Student: The target is peptidase S14 from Alphaproteobacteria, possibly just one domain of it.

Target sequence: MHATPLEPTAFAAPAVLLSGPVNHDMYRDFRRQLAAAAERDLVVVELSTLGGDPEVARMMGEDIRFHSALAPGRRFVFLGKAAIYSAGTTFMSFFARQNRYLTRGTRLMVHERKLDKTVKLNGPLTTCIAAAKAALHEIETSIAIQNEGFANLVAGSRVNLEEVLRRAPENWYVEAEEARNLGLIEAVL

Starting minibinder: MRIEGVDDPTARFVLNLFIRYLRNPVYASAYREGDTDTYLLRFRIKVGDRERDVWITVEYEES

Here is the predicted structure of the unmutated complex.
């Protein structure tokens, strides 16, 4: 069961307007605007971003997923404008594919998480072993989280997970019409 | 595996611990500059169908 496609007029007054880096300031602003929209059945979340913290993106995205599940009469819709880079695509992936919209000319960008870590220590030499293990574990966990996000992004599309994993290390830019053709979004406005 | 290191016995001991206890890195090195020992480790981790290099750097300063 899928939501009905929206007409462009549904996007005239988004309930939530976000721009800038994905960080805790944006999360705080997101939560405030989301609360102010409590009486709306259609909640359009507009975003423009050059990236930021993928964990904050997951916090914001989880709020969307959680509220969508708890309130089936409410519809949460993503509207991307200009740029949806990095953490921005992570956030978008928390919306069902049929609820993802981009304006004409908007670009998505997907890139790989960092595969390097430097730890700085003073103290007993044996702590270096534990620190190296912890750093490796963080990177392995980050890769697992990345793969879950990529799978969410491409679910039901013409792109499979291996394709994203292959392209992400070199930055994968996807223009709005291409994103629609690939099935990553519902429509371009 | 490739190993490169400084002649400091303590650094070599720690490097050998990394090799022994950390999932067989494909490259390991240690060097000392002043009071700082730097340990560089590269691991090969499978991501999907591809193998990717992961780098861990440990910078240790005695205090």
């Amino acid at each position: 069961m899928h939501a009905t496609p929206l007409e462009p007029t549904a996007f005239a007054a988004p309930a939530v307007l976000l721009s800038g880096p994905v960080n805790h300031d944006m999360y705080r602003d997101f939560r405030r605007q989301l609360a102010a929209a409590a009486e709306r059945d259609l909640v359009v979340v507009e975003l423009s971003t050059l990236g930021g913290d993928p964990e904050v993106a997951r916090m914001m995205g989880e709020d969307i997923r959680f509220h969508s599940a708890l309130a089936p009469g409410r519809r949460f819709v993503f509207l991307g404008k200009a740029a949806i880079y990095s953490a921005g695509t992570t956030f978008m992936s928390f919306f069902a594919r049929q609820n993802r919209y981009l304006t004409r000319g908007t670009r998505l960008m997907v890139h790989e998480r960092k595969l390097d870590k430097t730890v700085k220590l003073n103290g007993p030499l044996t702590t270096c072993i534990a620190a190296a293990k912890a750093a490796l574990h963080e990177i392995e966990t980050s890769i697992a989280i990345q793969n879950e996000g990529f799978a969410n992004l491409v679910a039901g599309s013409r792109v499979n997970l291996e394709e994203v994993l292959r392209r992400a290390p070199e930055n994968w830019y996807v223009e709005a019409e291409e994103a629609r053709n690939l099935g990553l979004i519902e429509a371009v406005l | 595996m490739r190993i490169e290191g400084v002649d400091d016995p303590t650094a070599r001991f720690v490097l050998n611990l990394f090799i022994r206890y950390l999932r067989n890195p494909v490259y390991a090195s240690a060097y000392r500059e002043g009071d700082t020992d730097t340990y560089l480790l590269r691991f090969r981790i499978k991501v999907g169908d591809r193998e990717r290099d992961v780098w861990i750097t440990v910078e240790y300063e005695e205090s």

Tutor: Every structure and binding effect here is a computer prediction, not a measurement.

Student: Trial 1 makes F18A and L41Y in the binder. Is that worth synthesizing for tighter binding?

Tutor: No, it is predicted to bind far worse than the starting design, our reference. F18, on the binder's first helix, rests against the target's helical residues C128, I129 and A132, while L41, in strand 3, has no steady contact. The variant cannot be placed reliably on the target. Alanine probably leaves a hydrophobic gap, though tyrosine could also disturb the binder's fold.

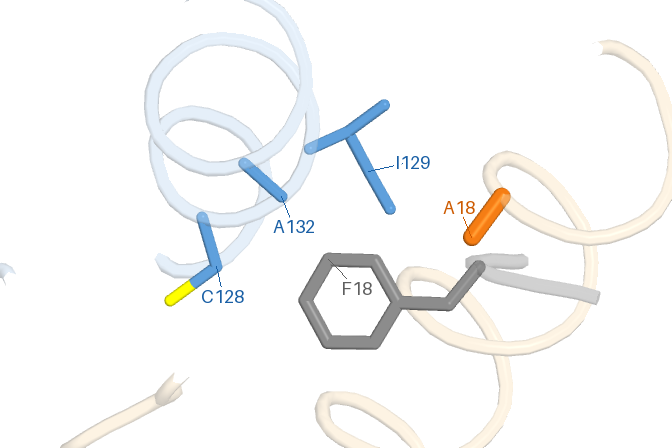
F18A is overlaid on the earlier pose beside target C128, I129 and A132, with the old side chain gray, the new one orange and target residues blue. Only one of the repeated predictions is pictured each time, with dashes for its possible hydrogen bonds; the text counts only contacts that most of the models share.

Student: Is the binder better or worse after L17F and Y60F in trial 2?

Tutor: Far worse, the prediction says. L17, in helix 1, meets target I129. Y60, in strand 4, lies against target L121, L125 and C128 and hydrogen-bonds to the G123 backbone. No dependable complex emerges, perhaps because position 17 gains bulk or position 60 loses its hydroxyl.

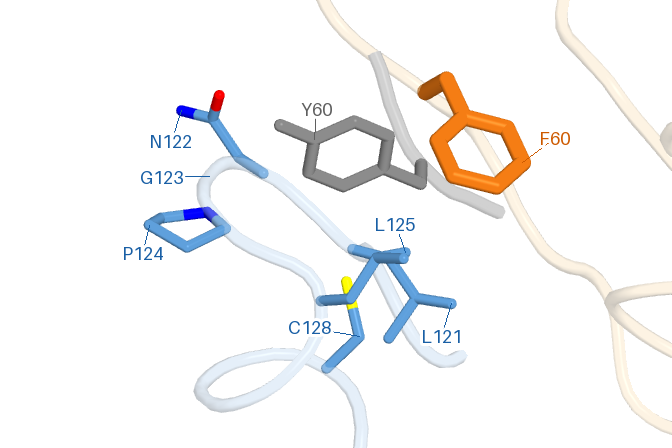
Y60F is shown with target L121, G123, L125 and C128.

Student: How do R52S and E61H in trial 3 alter the interaction?

Tutor: It is predicted to weaken. R52, in strand 4, forms a salt bridge with target E112 and leans on L115 and P169. The short, neutral serine only grazes E112 and L115. Farther along the strand, H61 keeps the backbone hydrogen bond to target L121. The lost salt bridge is the likelier cause, although contacts with the target helix also shift.

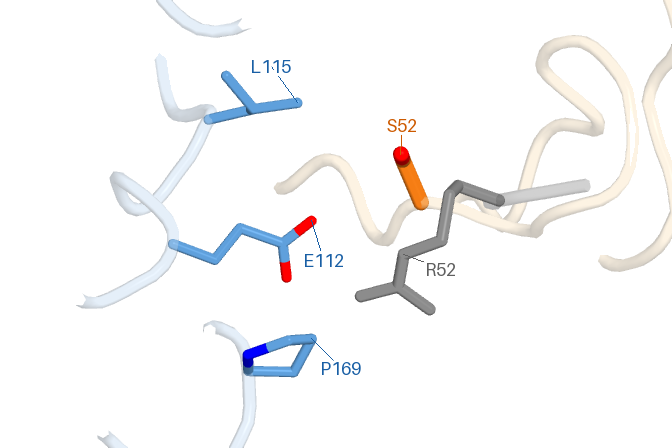
R52S is shown with target E112, L115 and P169.

Student: Is trial 4, with L17Y, F18M and E59K, worth making?

Tutor: No, expect far weaker binding, with no trustworthy placement. L17 and F18 both touch target I129, and these mutations reshape that hydrophobic patch. E59, in strand 4, bonds to the backbone of target V119 and L121 and lies against T118 and K120. A lysine there might repel K120.

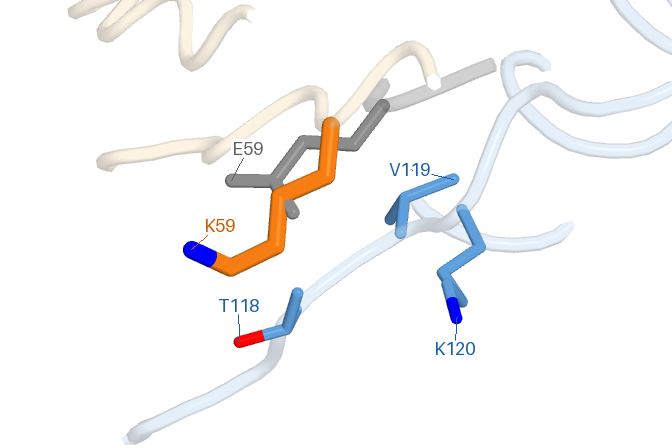
E59K is shown with target T118, V119 and K120.

Student: How does trial 5, R23Y with V58H, compare with the reference?

Tutor: It is predicted to bind far worse. R23, in a loop, has a salt bridge to target E140, which tyrosine cannot form. V58, in strand 4, nestles among target V119, L121 and C128, greasy surroundings for a larger, polar histidine. Either could explain why the model finds no convincing arrangement.

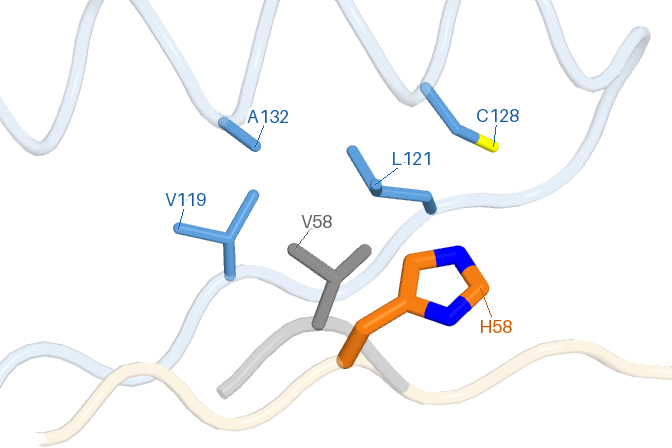
V58H is shown with target V119, L121, C128 and A132.

Student: What do I45V, R50E and Y60I do in trial 6?

Tutor: They greatly diminish the predicted interaction, leaving the binder's position uncertain. I45, in strand 3, touches target E140. R50, in strand 4, hydrogen-bonds to the backbone of target R166, and glutamate cannot donate that way. Y60I also removes the ring beside target L125. Their effects cannot be separated.

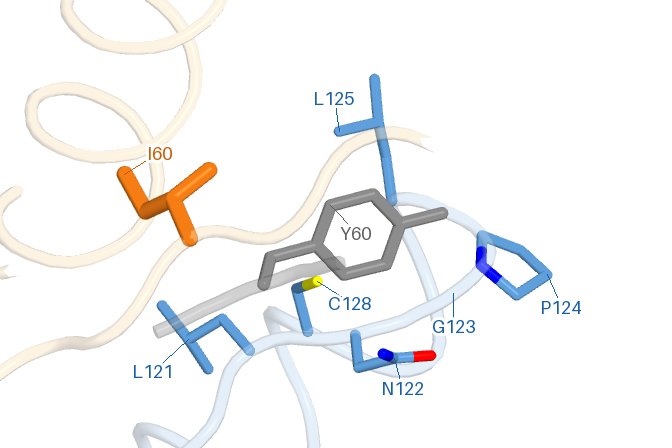
Y60I is shown with target L121, G123, L125 and C128.

Student: Would you synthesize trial 7, with D49Y, E59Q and E61I?

Tutor: Yes, it is predicted to bind better, and it becomes the reference with all three mutations. D49, in a loop, makes a backbone hydrogen bond to target E162 but also puts like charges together. Y49 is neutral and only brushes E162. Q59 and I61 preserve the backbone pairing, Q59 stays against target K120 while leaving T118, and I61 reaches N122.

The binder's R50 gains a salt bridge to target E112, its F18 shifts from I129 to L136, and its Y21 meets K133. Relief of charge repulsion is a plausible benefit, but no mutation is tested alone.

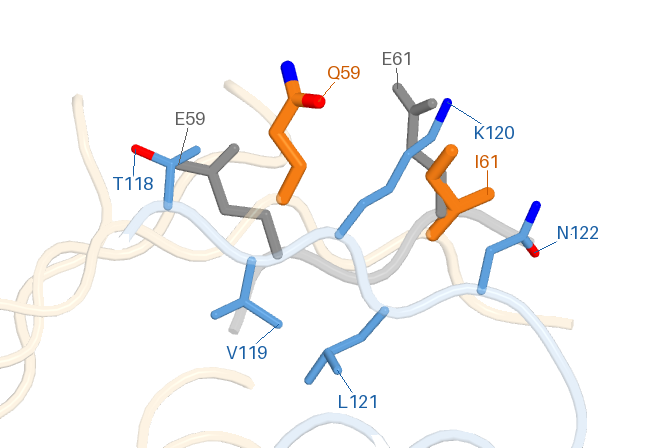
E59Q and E61I are shown with target T118, V119, K120, L121 and N122.

Student: Does the binder gain or lose from V54I and S63R in trial 8?

Tutor: It loses heavily in predicted binding, and no reliable complex forms. V54, in strand 4, fits against target L115 and I139, while the terminal S63 hardly reaches G123. Isoleucine might crowd a snug site, but the contacts do not clearly explain so large a loss.

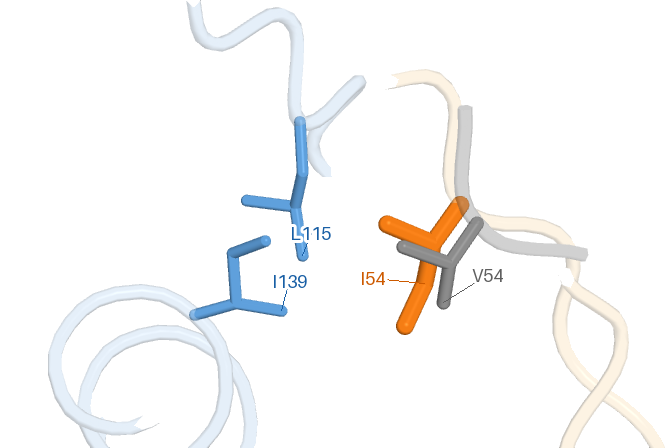
V54I is shown with target L115 and I139.

Student: What is the effect of L17I and I56K in trial 9?

Tutor: The predicted interaction is greatly diminished, with no settled binding position. L17 now only skims the target around L125 and I129, whereas I56, in strand 4, sits against target I139. I suspect the cost of burying lysine's charge, though a beta-branched isoleucine could also unsettle helix 1.

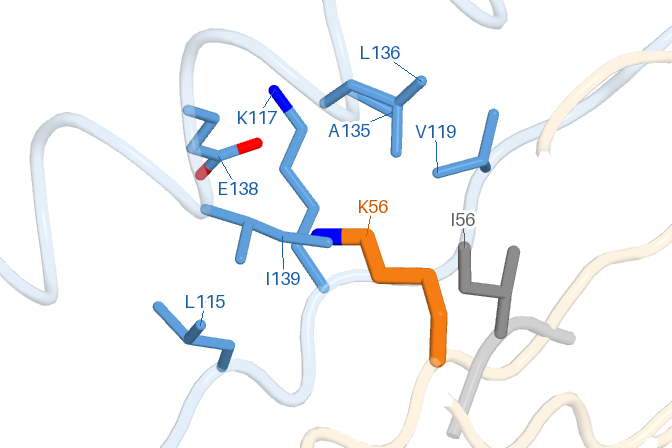
I56K is shown with target L115, V119, A135, L136 and I139.

Student: Is trial 10, L22V with Q59L, a candidate for synthesis?

Tutor: Yes, binding is predicted to improve, so both mutations enter the reference. In the loop after helix 1, L22 scarcely meets target L136, but the smaller valine settles against it. L59 retains the backbone bonds to target V119 and L121 and the contact with K120. Leucine may suit that lysine's hydrocarbon stem, though either mutation could supply the gain.

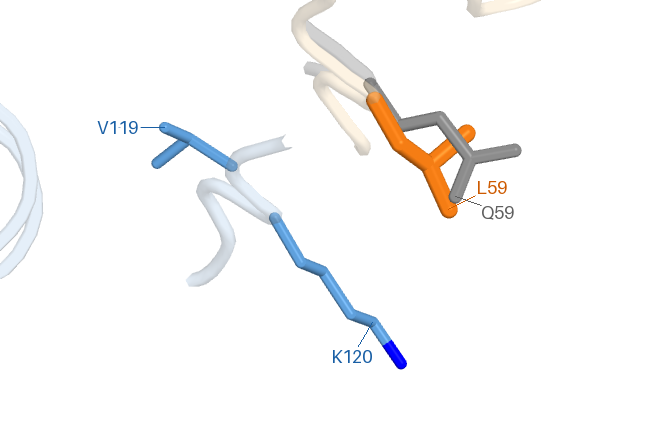
Q59L is shown with target V119 and K120.

Student: Is the binder stronger or weaker with F13H and Y21I in trial 11?

Tutor: Far weaker, by prediction, and its placement is unclear. Both positions are in helix 1, where F13 covers target L125 and Y21 spans I129 and K133. Histidine is more polar and isoleucine has less reach, so both could loosen the grip on the target helix.

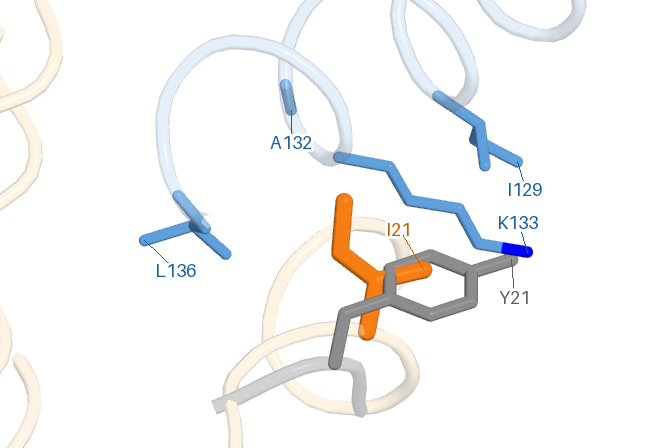
Y21I is shown with target I129, A132, K133 and L136.

Student: How do Y21M, V58F and I61L change things in trial 12?

Tutor: Predicted binding falls sharply. M21 keeps target K133 but trades I129 for A132, and F58 still meets L121. L61 loses the backbone bond to L121 and merely grazes N122 and G123, while the binder's L59 leaves K120. The strand pairing seems to fray, possibly from the bulk at position 58, and new contacts from helix 1 do not compensate.

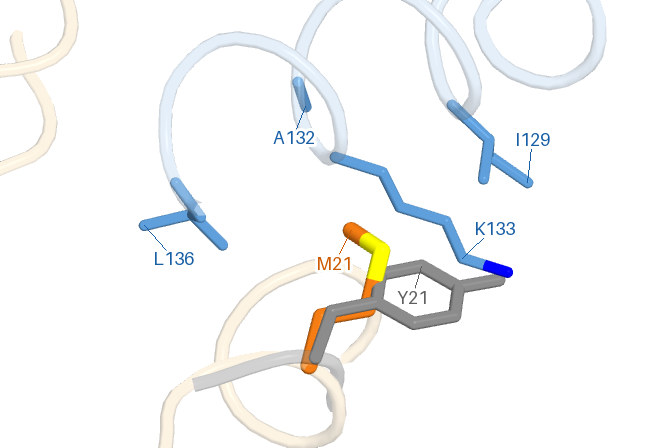
Y21M is shown with target I129, A132, K133 and L136.

Student: Is trial 13, V47G with L59R, worth synthesizing?

Tutor: No, it is expected to bind far worse, with no credible docking. V47, in strand 3, touches target I143. Glycine removes that side chain and makes the strand more flexible. Arginine at 59 would put positive charge beside target K120, as lysine would in trial 4, but neither is tested alone.

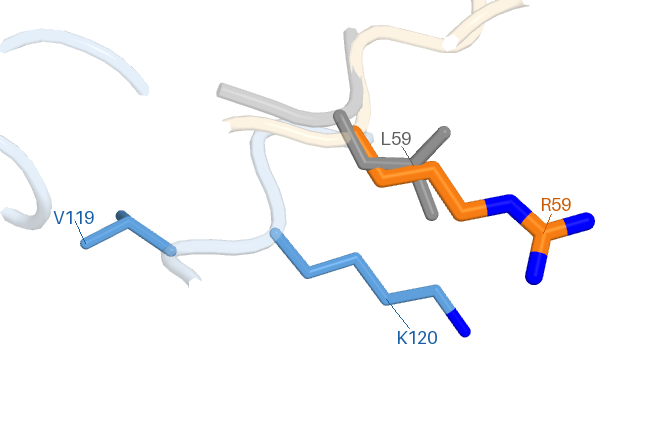
L59R is shown with target V119 and K120.

Student: Where do F18Y, Y21A and V58A leave the binder in trial 14?

Tutor: Far below the reference in predicted binding, without a well-defined complex. F18 now lies against target A132 and L136, a nonpolar spot for an added hydroxyl. The alanines also strip away side chains that meet target I129, K133 and L121, probably hollowing the interface.

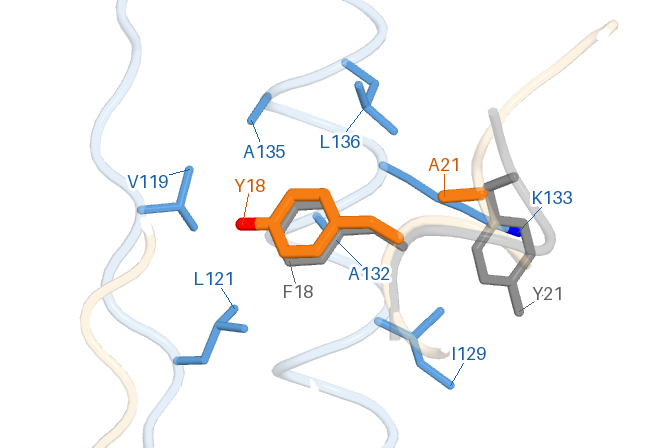
F18Y and Y21A are shown with target I129, A132, K133 and L136.

Student: How do F18L, W55K and Y60I affect the interaction in trial 15?

Tutor: They weaken it greatly in the prediction. L18 still reaches target A132 and L136. In strand 4, K55 keeps the backbone bonds to target L115 and K117 and the contact with D116, but loses tryptophan's contact with K114. I60 has little hold on L121, and the binder's Y21 and V22 lose I129 and L136, despite gains earlier in helix 1. Backbone pairing apparently cannot make up for the missing aromatic surfaces.

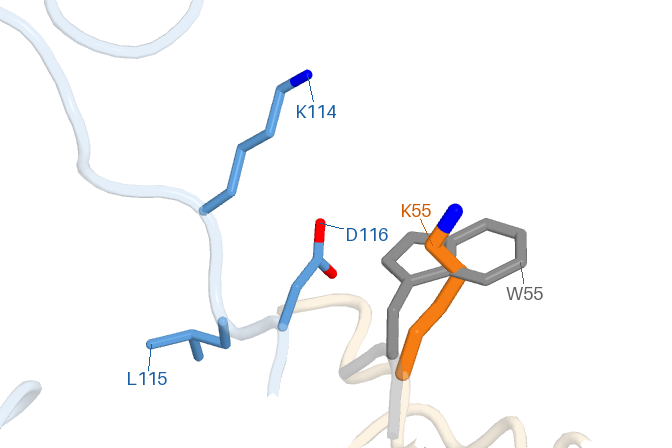
W55K is shown with target K114, L115 and D116.

Student: Should I make trial 16, with F18Y and V58F?

Tutor: No, predicted binding is far worse, and the binder finds no reliable position. Both enlarge side chains facing hydrophobic target residues, A132 and L136 for position 18 and L121 for position 58. Crowding or a buried hydroxyl could be responsible.

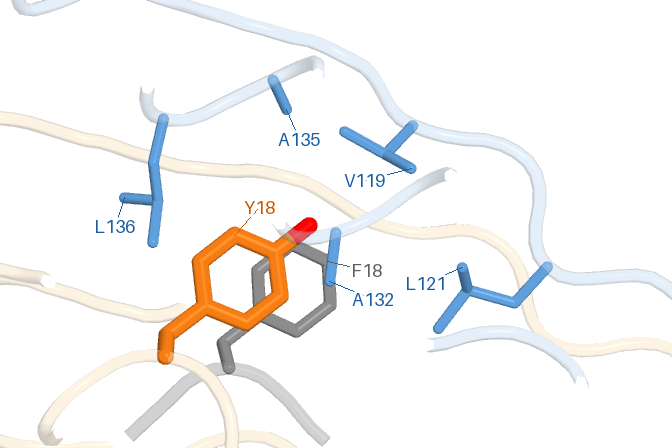
F18Y is shown with target A132, A135 and L136.

Student: Is the binder better or worse after F13Y and L17R in trial 17?

Tutor: It is predicted to be far worse. Y13 largely loses phenylalanine's contact with target L125. R17, replacing a loosely touching leucine, leans on L125 and hydrogen-bonds to its backbone, and the binder's I61 gains a backbone bond to G123. The added contacts do not explain the decline, though polar groups may be costly on this hydrophobic patch.

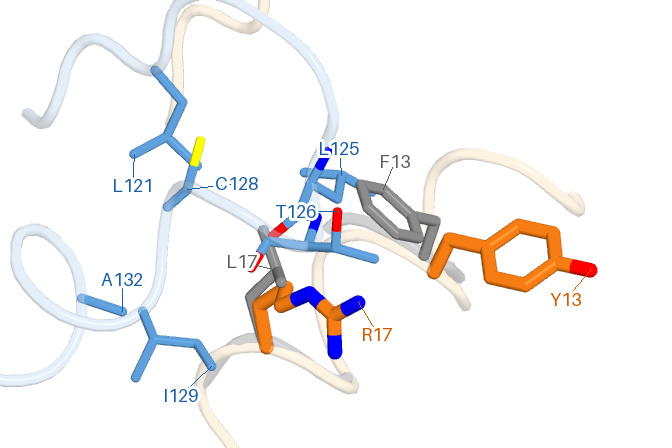
L17R and F13Y are shown with target L121, L125, C128 and I129.

Student: Which design comes out best overall?

Tutor: The one from trial 10, carrying L22V, D49Y, E59L and E61I. It is predicted to bind far better than the start, with a confidently modelled interface.

Final sequence: MRIEGVDDPTARFVLNLFIRYVRNPVYASAYREGDTDTYLLRFRIKVGYRERDVWITVLYIES

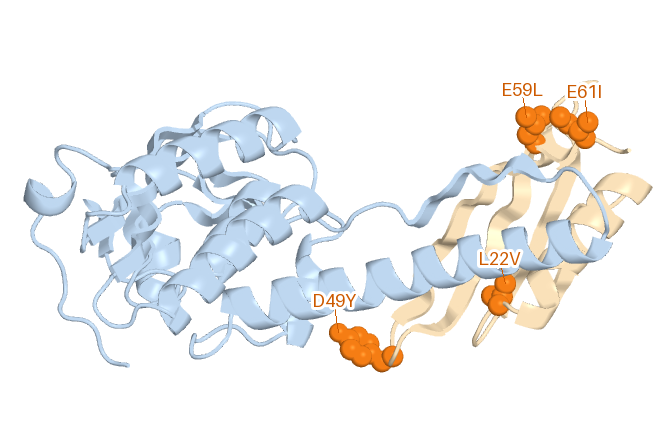
The final complex shows the target in pale blue and the binder in pale orange, with side chains that differ from the start as orange spheres.

Student: So what does this target want from a binder?

Tutor: The predictions favor an edge strand whose backbone, at binder positions 55, 57, 59 and 61, pairs with target L115 through L121. Along it, they favor compact hydrophobic side chains at 54, 56 and 58, facing target L115, I139 and L121, with aromatic W55 and Y60 and uncharged residues at 59 and 61.

Against the target helix, they favor aromatic F13, F18 and Y21, plus small hydrophobic V22 and V47, covering target L125 through I143. Near the target's acidic E112 and E162, they favor arginines at 50 and 52 and a neutral residue at 49.

They disfavor polar groups or extra bulk in the hydrophobic contacts, trimming the aromatic rings, and like charges beside target E162 or K120. Every trial combines mutations, so each single-position preference remains an inference.